Researcher: The target is the bacterial regulatory protein MgsR: MKFYGYKKCGTCRKAMKWLDEKNIAYDFIDITEQPPKQVELKKALAAGYQINDLFNKSGGQYRELNMKEQLPTMSPKEALKLLTGNGYLVKRPLCLDGANVTVGFNAVAYEETWG

The starting nanobody, numbered sequentially like the target, is: QVQLQESGGGLVQAGGSLRLSCAASGYISSIFMVGWYRQAPGKEREFVAAIFNVGITGYADSVKGRFTISRDNAKNTVYLQMNSLKPEDTAVYYCAALVIPGGDLYTYWGQGTQVTVSS

This is the structural model for those sequences.
Amino acid sequence: MKFYGYKKCGTCRKAMKWLDEKNIAYDFIDITEQPPKQVELKKALAAGYQINDLFNKSGGQYRELNMKEQLPTMSPKEALKLLTGNGYLVKRPLCLDGANVTVGFNAVAYEETWG
Amino acid sequence: QVQLQESGGGLVQAGGSLRLSCAASGYISSIFMVGWYRQAPGKEREFVAAIFNVGITGYADSVKGRFTISRDNAKNTVYLQMNSLKPEDTAVYYCAALVIPGGDLYTYWGQGTQVTVSS
Repeated sequence: MKFYGYKKCGTCRKAMKWLDEKNIAYDFIDITEQPPKQVELKKALAAGYQINDLFNKSGGQYRELNMKEQLPTMSPKEALKLLTGNGYLVKRPLCLDGANVTVGFNAVAYEETWG
Repeated sequence: QVQLQESGGGLVQAGGSLRLSCAASGYISSIFMVGWYRQAPGKEREFVAAIFNVGITGYADSVKGRFTISRDNAKNTVYLQMNSLKPEDTAVYYCAALVIPGGDLYTYWGQGTQVTVSS
């Protein structure tokens, strides 16, 4: 399992705690240093997430870059390119193993996907 | 430091066009996004349009289809082409450079240029 996260993110720590308590192994990748690749973000879309769900809407950069105003005027392809270029904009944690993907932390979704 | 100089403002009749310019100088290699913002008297400054370092553009809903943002990298200048202008577009227009050194975001503002649209 790939785990794209950020050490200062409380949600990422909750997700890692859940995985550790279940003895589920994962490879931690600092999302701010190594953003997800376009193919990985497309796997999230294939799993049923919308393009807006892939953005870190609570983040400071999302607000300061006015992403709420701009995102509706972008194509999905443009939005994905922006996410691959700036990991601070990506919703975290992002977990991938084969075709299985979760975006953010939800204990019900984690039990269904990783449990 | 990044320095920004706006130009191209003025008085124009409703339905007319203007092109604003934002010339950047200083430490410009770290600019992530250049944005246009506007502030009418008694109102908060609002987002208008932006262009990212990768060339992607974004717009506020109120200007989409009328305004076009573009960039000339050789001149380090960002343009805002404003067509089909309305009296409600009257404002001071500011360009801003958003820089992200090491993940922290810093904003540098120009001095502003007045746009007045008469009916």

Modeller: All structures and effects here are computed rather than measured, and real binding may differ.

Researcher: What does the nanobody double replacement M33Y/I100L do?

Modeller: It is predicted to be severely damaging. Originally, M33 in CDR1 rests on target L65, and I100 in CDR3 on target Q61. The variant has no reliable pose, so neither the larger ring nor the shifted branch can be singled out.

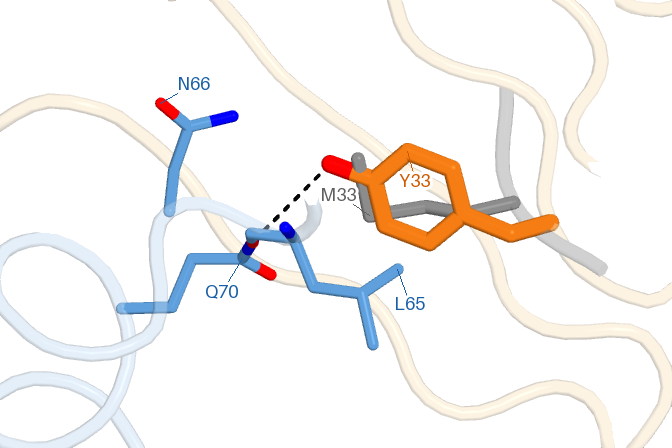
M33Y near target L65, N66 and Q70, with the old side chain gray, the new one orange and target residues blue. The close-ups each come from a single predicted structure, whose polar contacts are dashed; a bond that most other predictions lack is treated as absent in the text.

Researcher: And F32L, in CDR1?

Modeller: The modelled interaction gets weaker. Phenylalanine lies against target L65 and N86, whereas leucine only grazes N86. The nanobody shifts, and its Y37 trades a hydrogen bond with target N66 for one with the backbone of target L65. A broad ring probably seats the loop better.

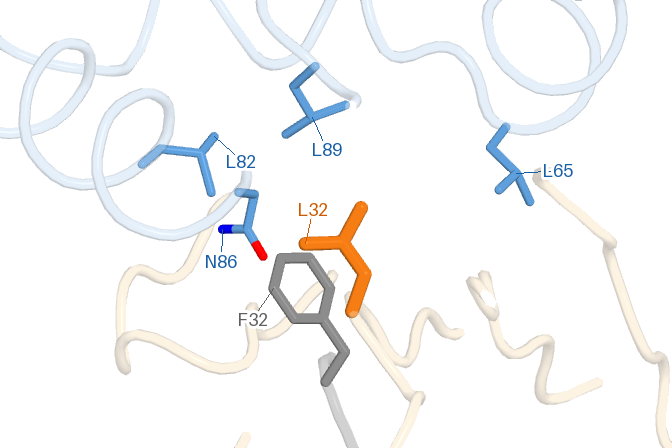
F32L with target L65, L82, N86 and L89.

Researcher: How does I56Y, in CDR2, fare?

Modeller: Heavy damage is predicted. Isoleucine fits against target M74, E78, K81 and L82, and with tyrosine no dependable pose emerges. The ring may be too large for that patch.

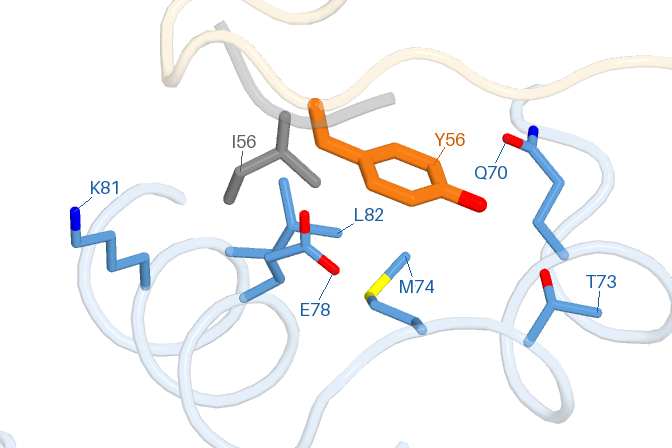
I56Y with target Q70, T73, M74, E78, K81 and L82.

Researcher: What about G58H, in the same loop?

Modeller: The modelled interaction gets much weaker. The glycine backbone hydrogen-bonds to target Q70, and the histidine variant cannot be placed with confidence. Such a close approach probably leaves little room for a side chain.

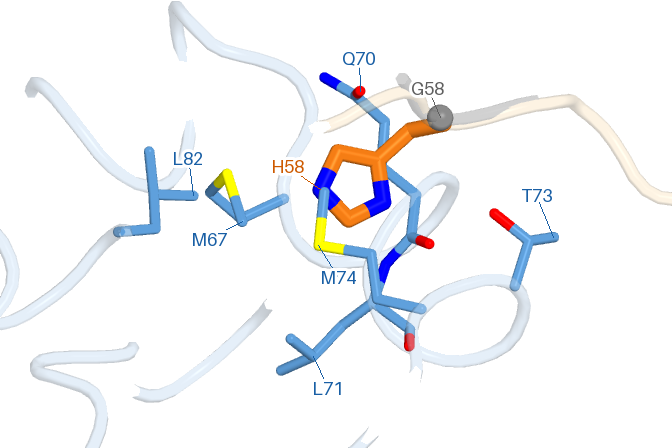
G58H laid onto the earlier pose, with target M67, Q70, L71, T73, M74 and L82.

Researcher: And A50G, also in CDR2?

Modeller: It is predicted to be advantageous and joins the parent sequence, on which further trials build. Both residues only brush target Q70, but nanobody V54 gains contact with target K81. Removing the methyl group may let the loop settle differently.

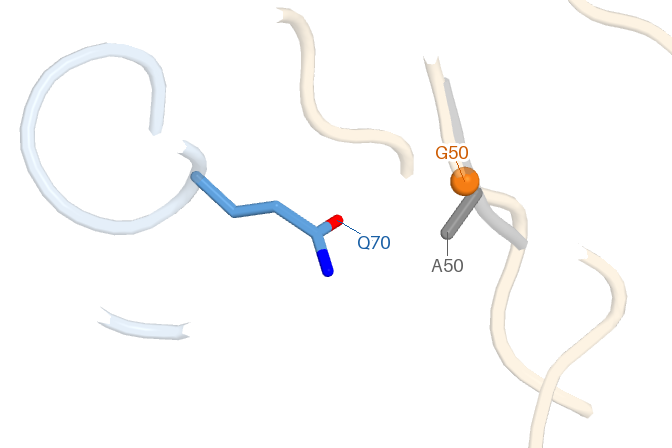
A50G with target Q70.

Researcher: What does I56V do on that background?

Modeller: The modelled interaction gets stronger, so the parent sequence takes V56. Valine meets the same target residues as isoleucine, M74, E78, K81 and L82, so the contacts do not explain the gain. Perhaps a branched side chain one carbon smaller fits more easily.

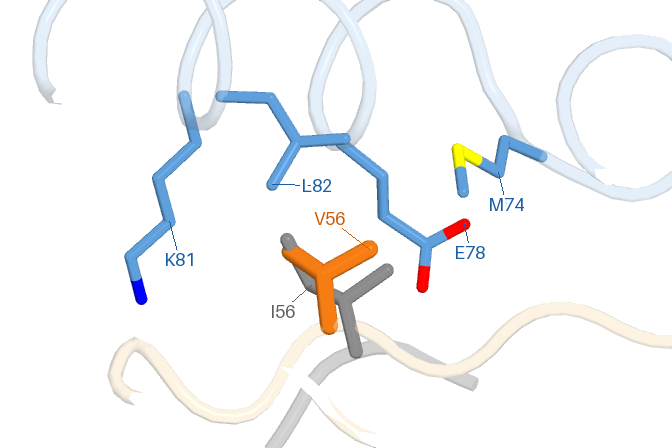
I56V with target M74, E78, K81 and L82.

Researcher: What about F52L/Y59V, both in CDR2?

Modeller: This pair is predicted to be very damaging. In the parent sequence, F52 spans target M67, Q70, M74 and L82, while the backbone of nanobody Y59 hydrogen-bonds to target T73. Without both rings there is no trustworthy pose, and their separate contributions are unresolved.

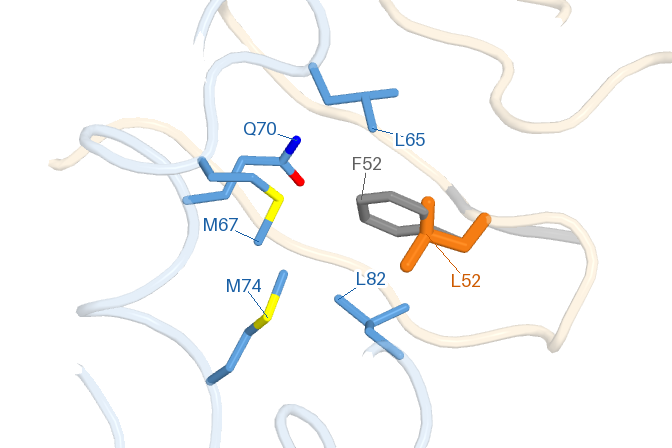
F52L laid onto the earlier pose, with target L65, M67, Q70, M74 and L82.

Researcher: And V56S?

Modeller: The modelled interaction becomes far weaker. Serine hydrogen-bonds to the backbone of target E78 but gives up valine's packing against target M74, E78, K81 and L82. A polar bond apparently cannot replace nonpolar contact here, where even glutamate and lysine offer hydrocarbon stems.

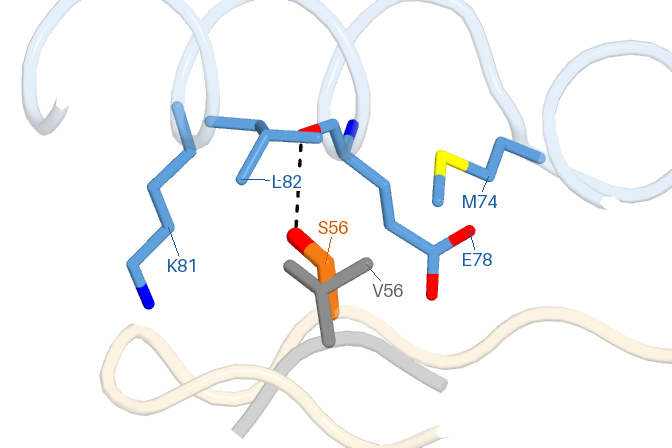
V56S with target M74, E78, K81 and L82.

Researcher: How does F32Y/L98H fare?

Modeller: It is predicted to be highly advantageous, and both replacements enter the parent sequence. Tyrosine keeps a ring against target L65 and N86, loses contact with target L89 and adds a hydrogen bond to N86. Histidine in CDR3 rests on target L65 as leucine did, and nanobody Y37 gains packing against target N66. The new bond is a plausible cause, but the trial does not separate the replacements.

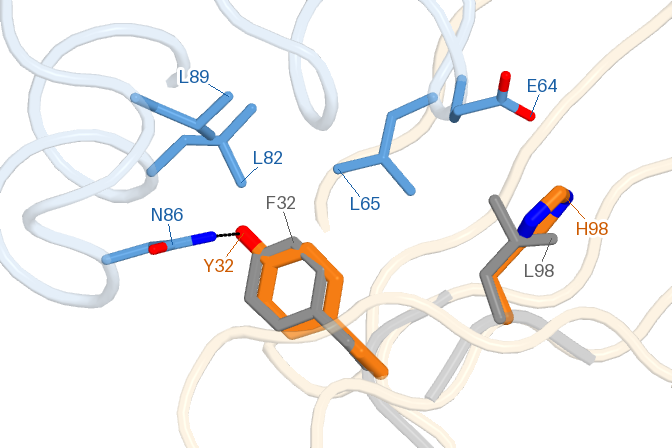
F32Y/L98H with target E64, L65, L82, N86 and L89.

Researcher: What does S29F/G58I do?

Modeller: The modelled interaction weakens greatly. Position 29 in CDR1 has no lasting target contact either way. Isoleucine presses on target Q70, which glycine only skims, and the nanobody shifts, losing the hydrogen bonds from its Y32 and Y37 to target N86 and N66. Crowding at 58 is plausible, though not isolated here.

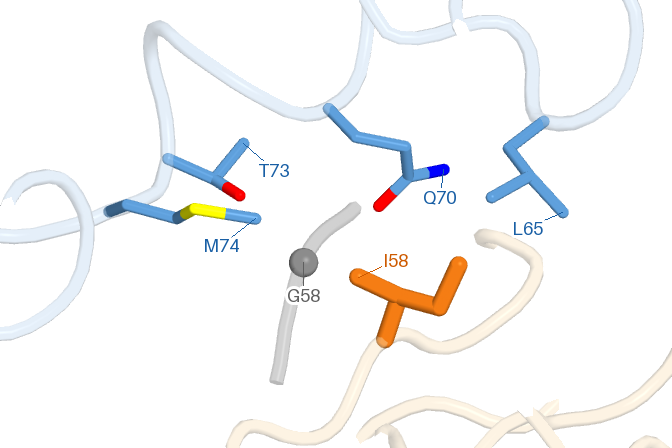
G58I with target L65, Q70, T73 and M74.

Researcher: And Y32W/V56A?

Modeller: That combination is predicted to be damaging. Tryptophan covers target L65, G85 and N86 but lacks tyrosine's hydrogen bond. Alanine keeps target E78 but no longer reaches target M74 and L82, and nanobody V54 lets go of target K81. Either replacement could be responsible.

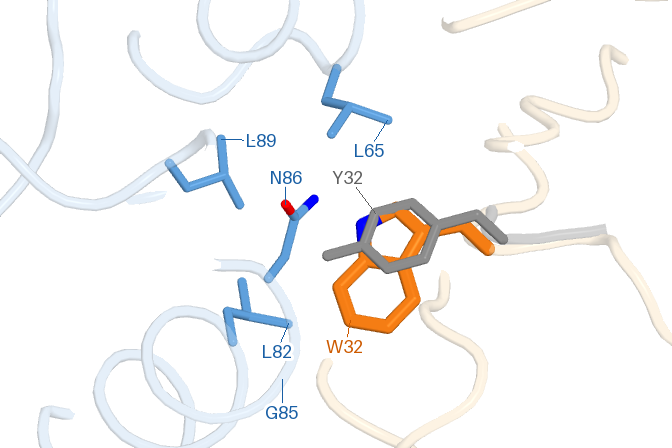
Y32W with target L65, L82, G85, N86 and L89.

Researcher: What about T57I, in CDR2?

Modeller: It is predicted to be tolerated, with no clear gain, so the parent sequence keeps T57. Threonine only grazes target T73 and M74, and isoleucine target M74 and E78, suggesting that this side chain contributes little.

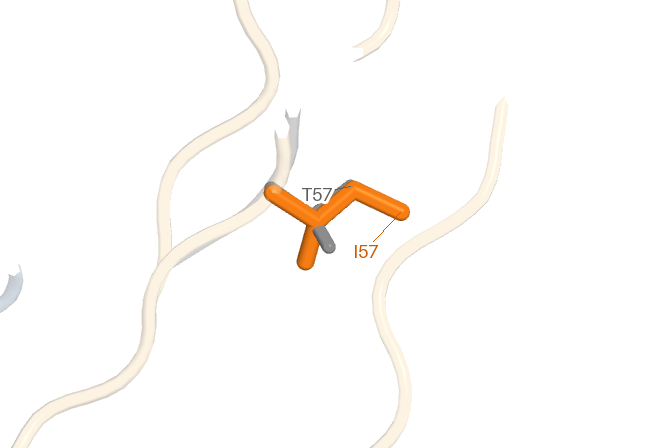
T57I, with no target residue close enough to be drawn.

Researcher: How does F52V fare?

Modeller: The modelled interaction gets much weaker. Valine retains target L82 but loses target M67, Q70 and M74, and nanobody Y32 loses its hydrogen bond to target N86. As a single replacement, this suggests that the position needs the ring's reach as well as its nonpolar character.

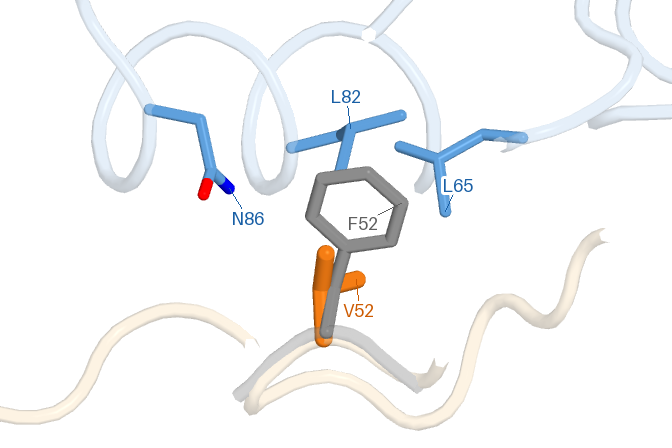
F52V, with the old binder laid onto the new pose, near target L65, L82 and N86.

Researcher: And L105F, in CDR3?

Modeller: The modelled interaction is essentially unchanged, and leucine stays. It lies against target Q61, E64 and L65, while phenylalanine meets target G60 and E64, apparently an even exchange.

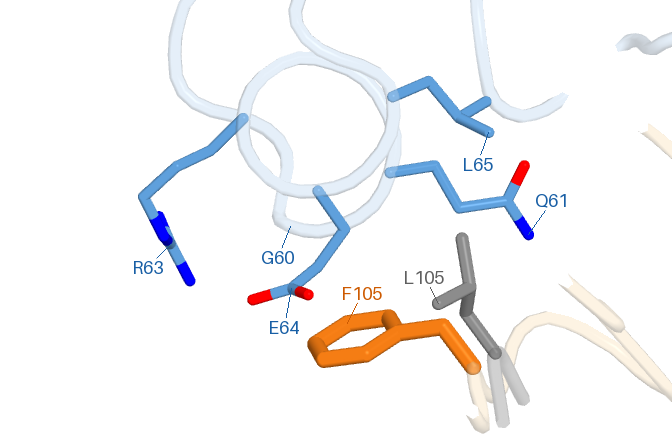
L105F with target G60, Q61, R63, E64 and L65.

Researcher: What does V56L do?

Modeller: The replacement is predicted to be damaging. Valine in the current parent sequence contacts target M74, E78 and L82. Leucine exchanges target M74 for K81, and the backbone hydrogen bond from nanobody V54 to target K81 disappears. Its longer, differently branched shape seems to fit less well.

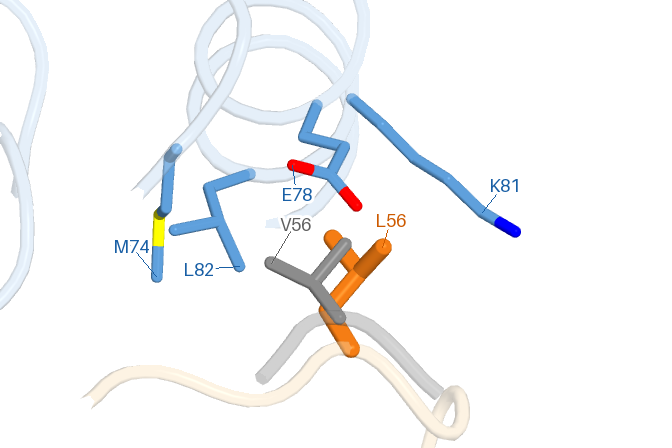
V56L with target M74, E78, K81 and L82.

Researcher: What about V56Y/I100T?

Modeller: A far weaker interaction is predicted. Tyrosine hydrogen-bonds to target Q70 and T73 but leaves target L82, while threonine loses isoleucine's contact with target Q61. The pose moves, breaking the bonds from nanobody Y32 and Y37 to target N86 and N66. This agrees with tyrosine being too bulky at 56, though I100T may contribute.

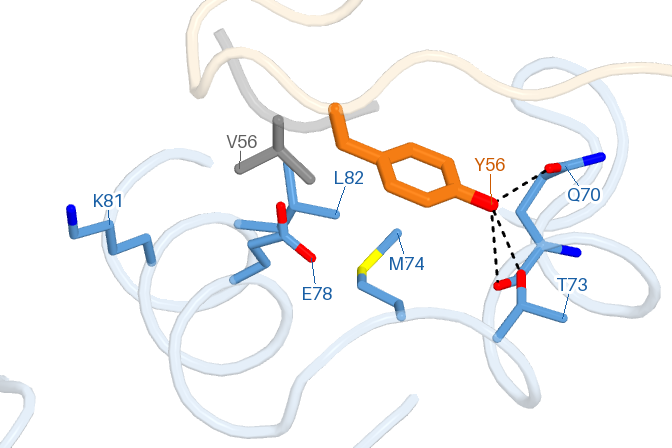
V56Y with target Q70, T73, M74, E78, K81 and L82.

Researcher: And G58A?

Modeller: It is predicted to be strongly damaging. Glycine lightly touches target Q70, T73 and M74, whereas alanine sits against Q70. Nanobody Y32 loses its bond to target N86, and nanobody Y37 its packing against target N66. Even a methyl group seems to disturb contacts elsewhere.

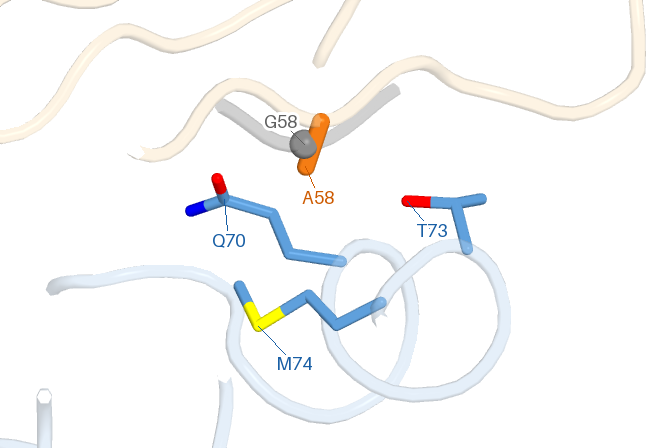
G58A with target Q70, T73 and M74.

Researcher: How does G58S fare?

Modeller: The modelled interaction weakens sharply. Serine both rests against and hydrogen-bonds to target Q70, and nanobody M33 also reaches that residue, but the bond from nanobody Y32 to target N86 is again lost. The local gain apparently cannot offset the added bulk.

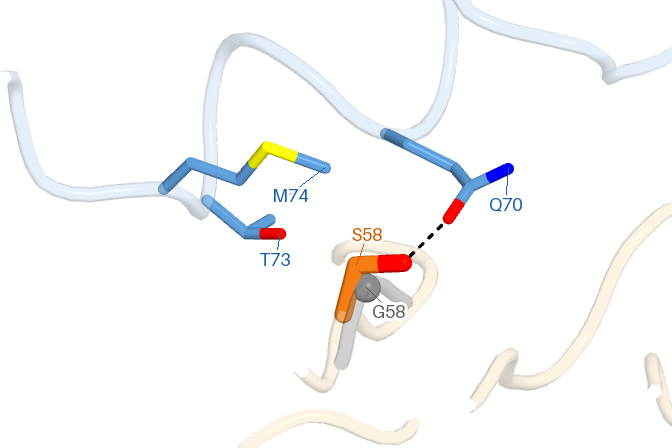
G58S with target Q70, T73 and M74.

Researcher: Which design is best overall?

Modeller: The one carrying F32Y/A50G/I56V/L98H, with a modelled interaction far stronger than the starting nanobody's and a confidently predicted interface: QVQLQESGGGLVQAGGSLRLSCAASGYISSIYMVGWYRQAPGKEREFVAGIFNVGVTGYADSVKGRFTISRDNAKNTVYLQMNSLKPEDTAVYYCAAHVIPGGDLYTYWGQGTQVTVSS

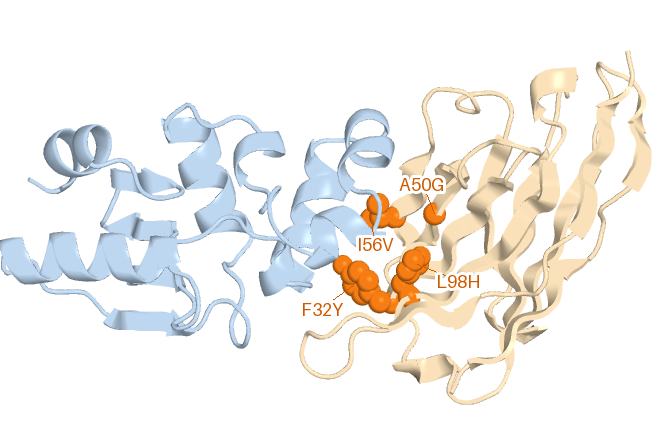
The whole final complex, with the target pale blue, the binder pale orange and side chains that differ from the start as orange spheres.

Researcher: What does this target want from a binder?

Modeller: The predictions favor a closely fitted CDR2. That means phenylalanine at 52 across target M67, Q70, M74 and L82, compact nonpolar valine at 56 against target M74, E78 and L82, and glycine at 50 and 58. In CDR1 they favor a ring at 32, best as tyrosine bonded to target N86, seen only together with nanobody H98 on target L65.

Around these, framework Y37 hydrogen-bonds to target N66, and nanobody M33, I100 and L105 cover the helical stretch holding target Q61, E64 and L65. There is some latitude in the nanobody at 57, which tolerates isoleucine, and at 105, which tolerates phenylalanine.

The predictions argue against adding a side chain at nanobody position 58, swapping the rings at 32 or 52 for smaller aliphatic groups, and putting a polar or bulkier residue at 56. They also disfavor gaining a local hydrogen bond at the cost of nonpolar packing or the bonds to target N66 and N86.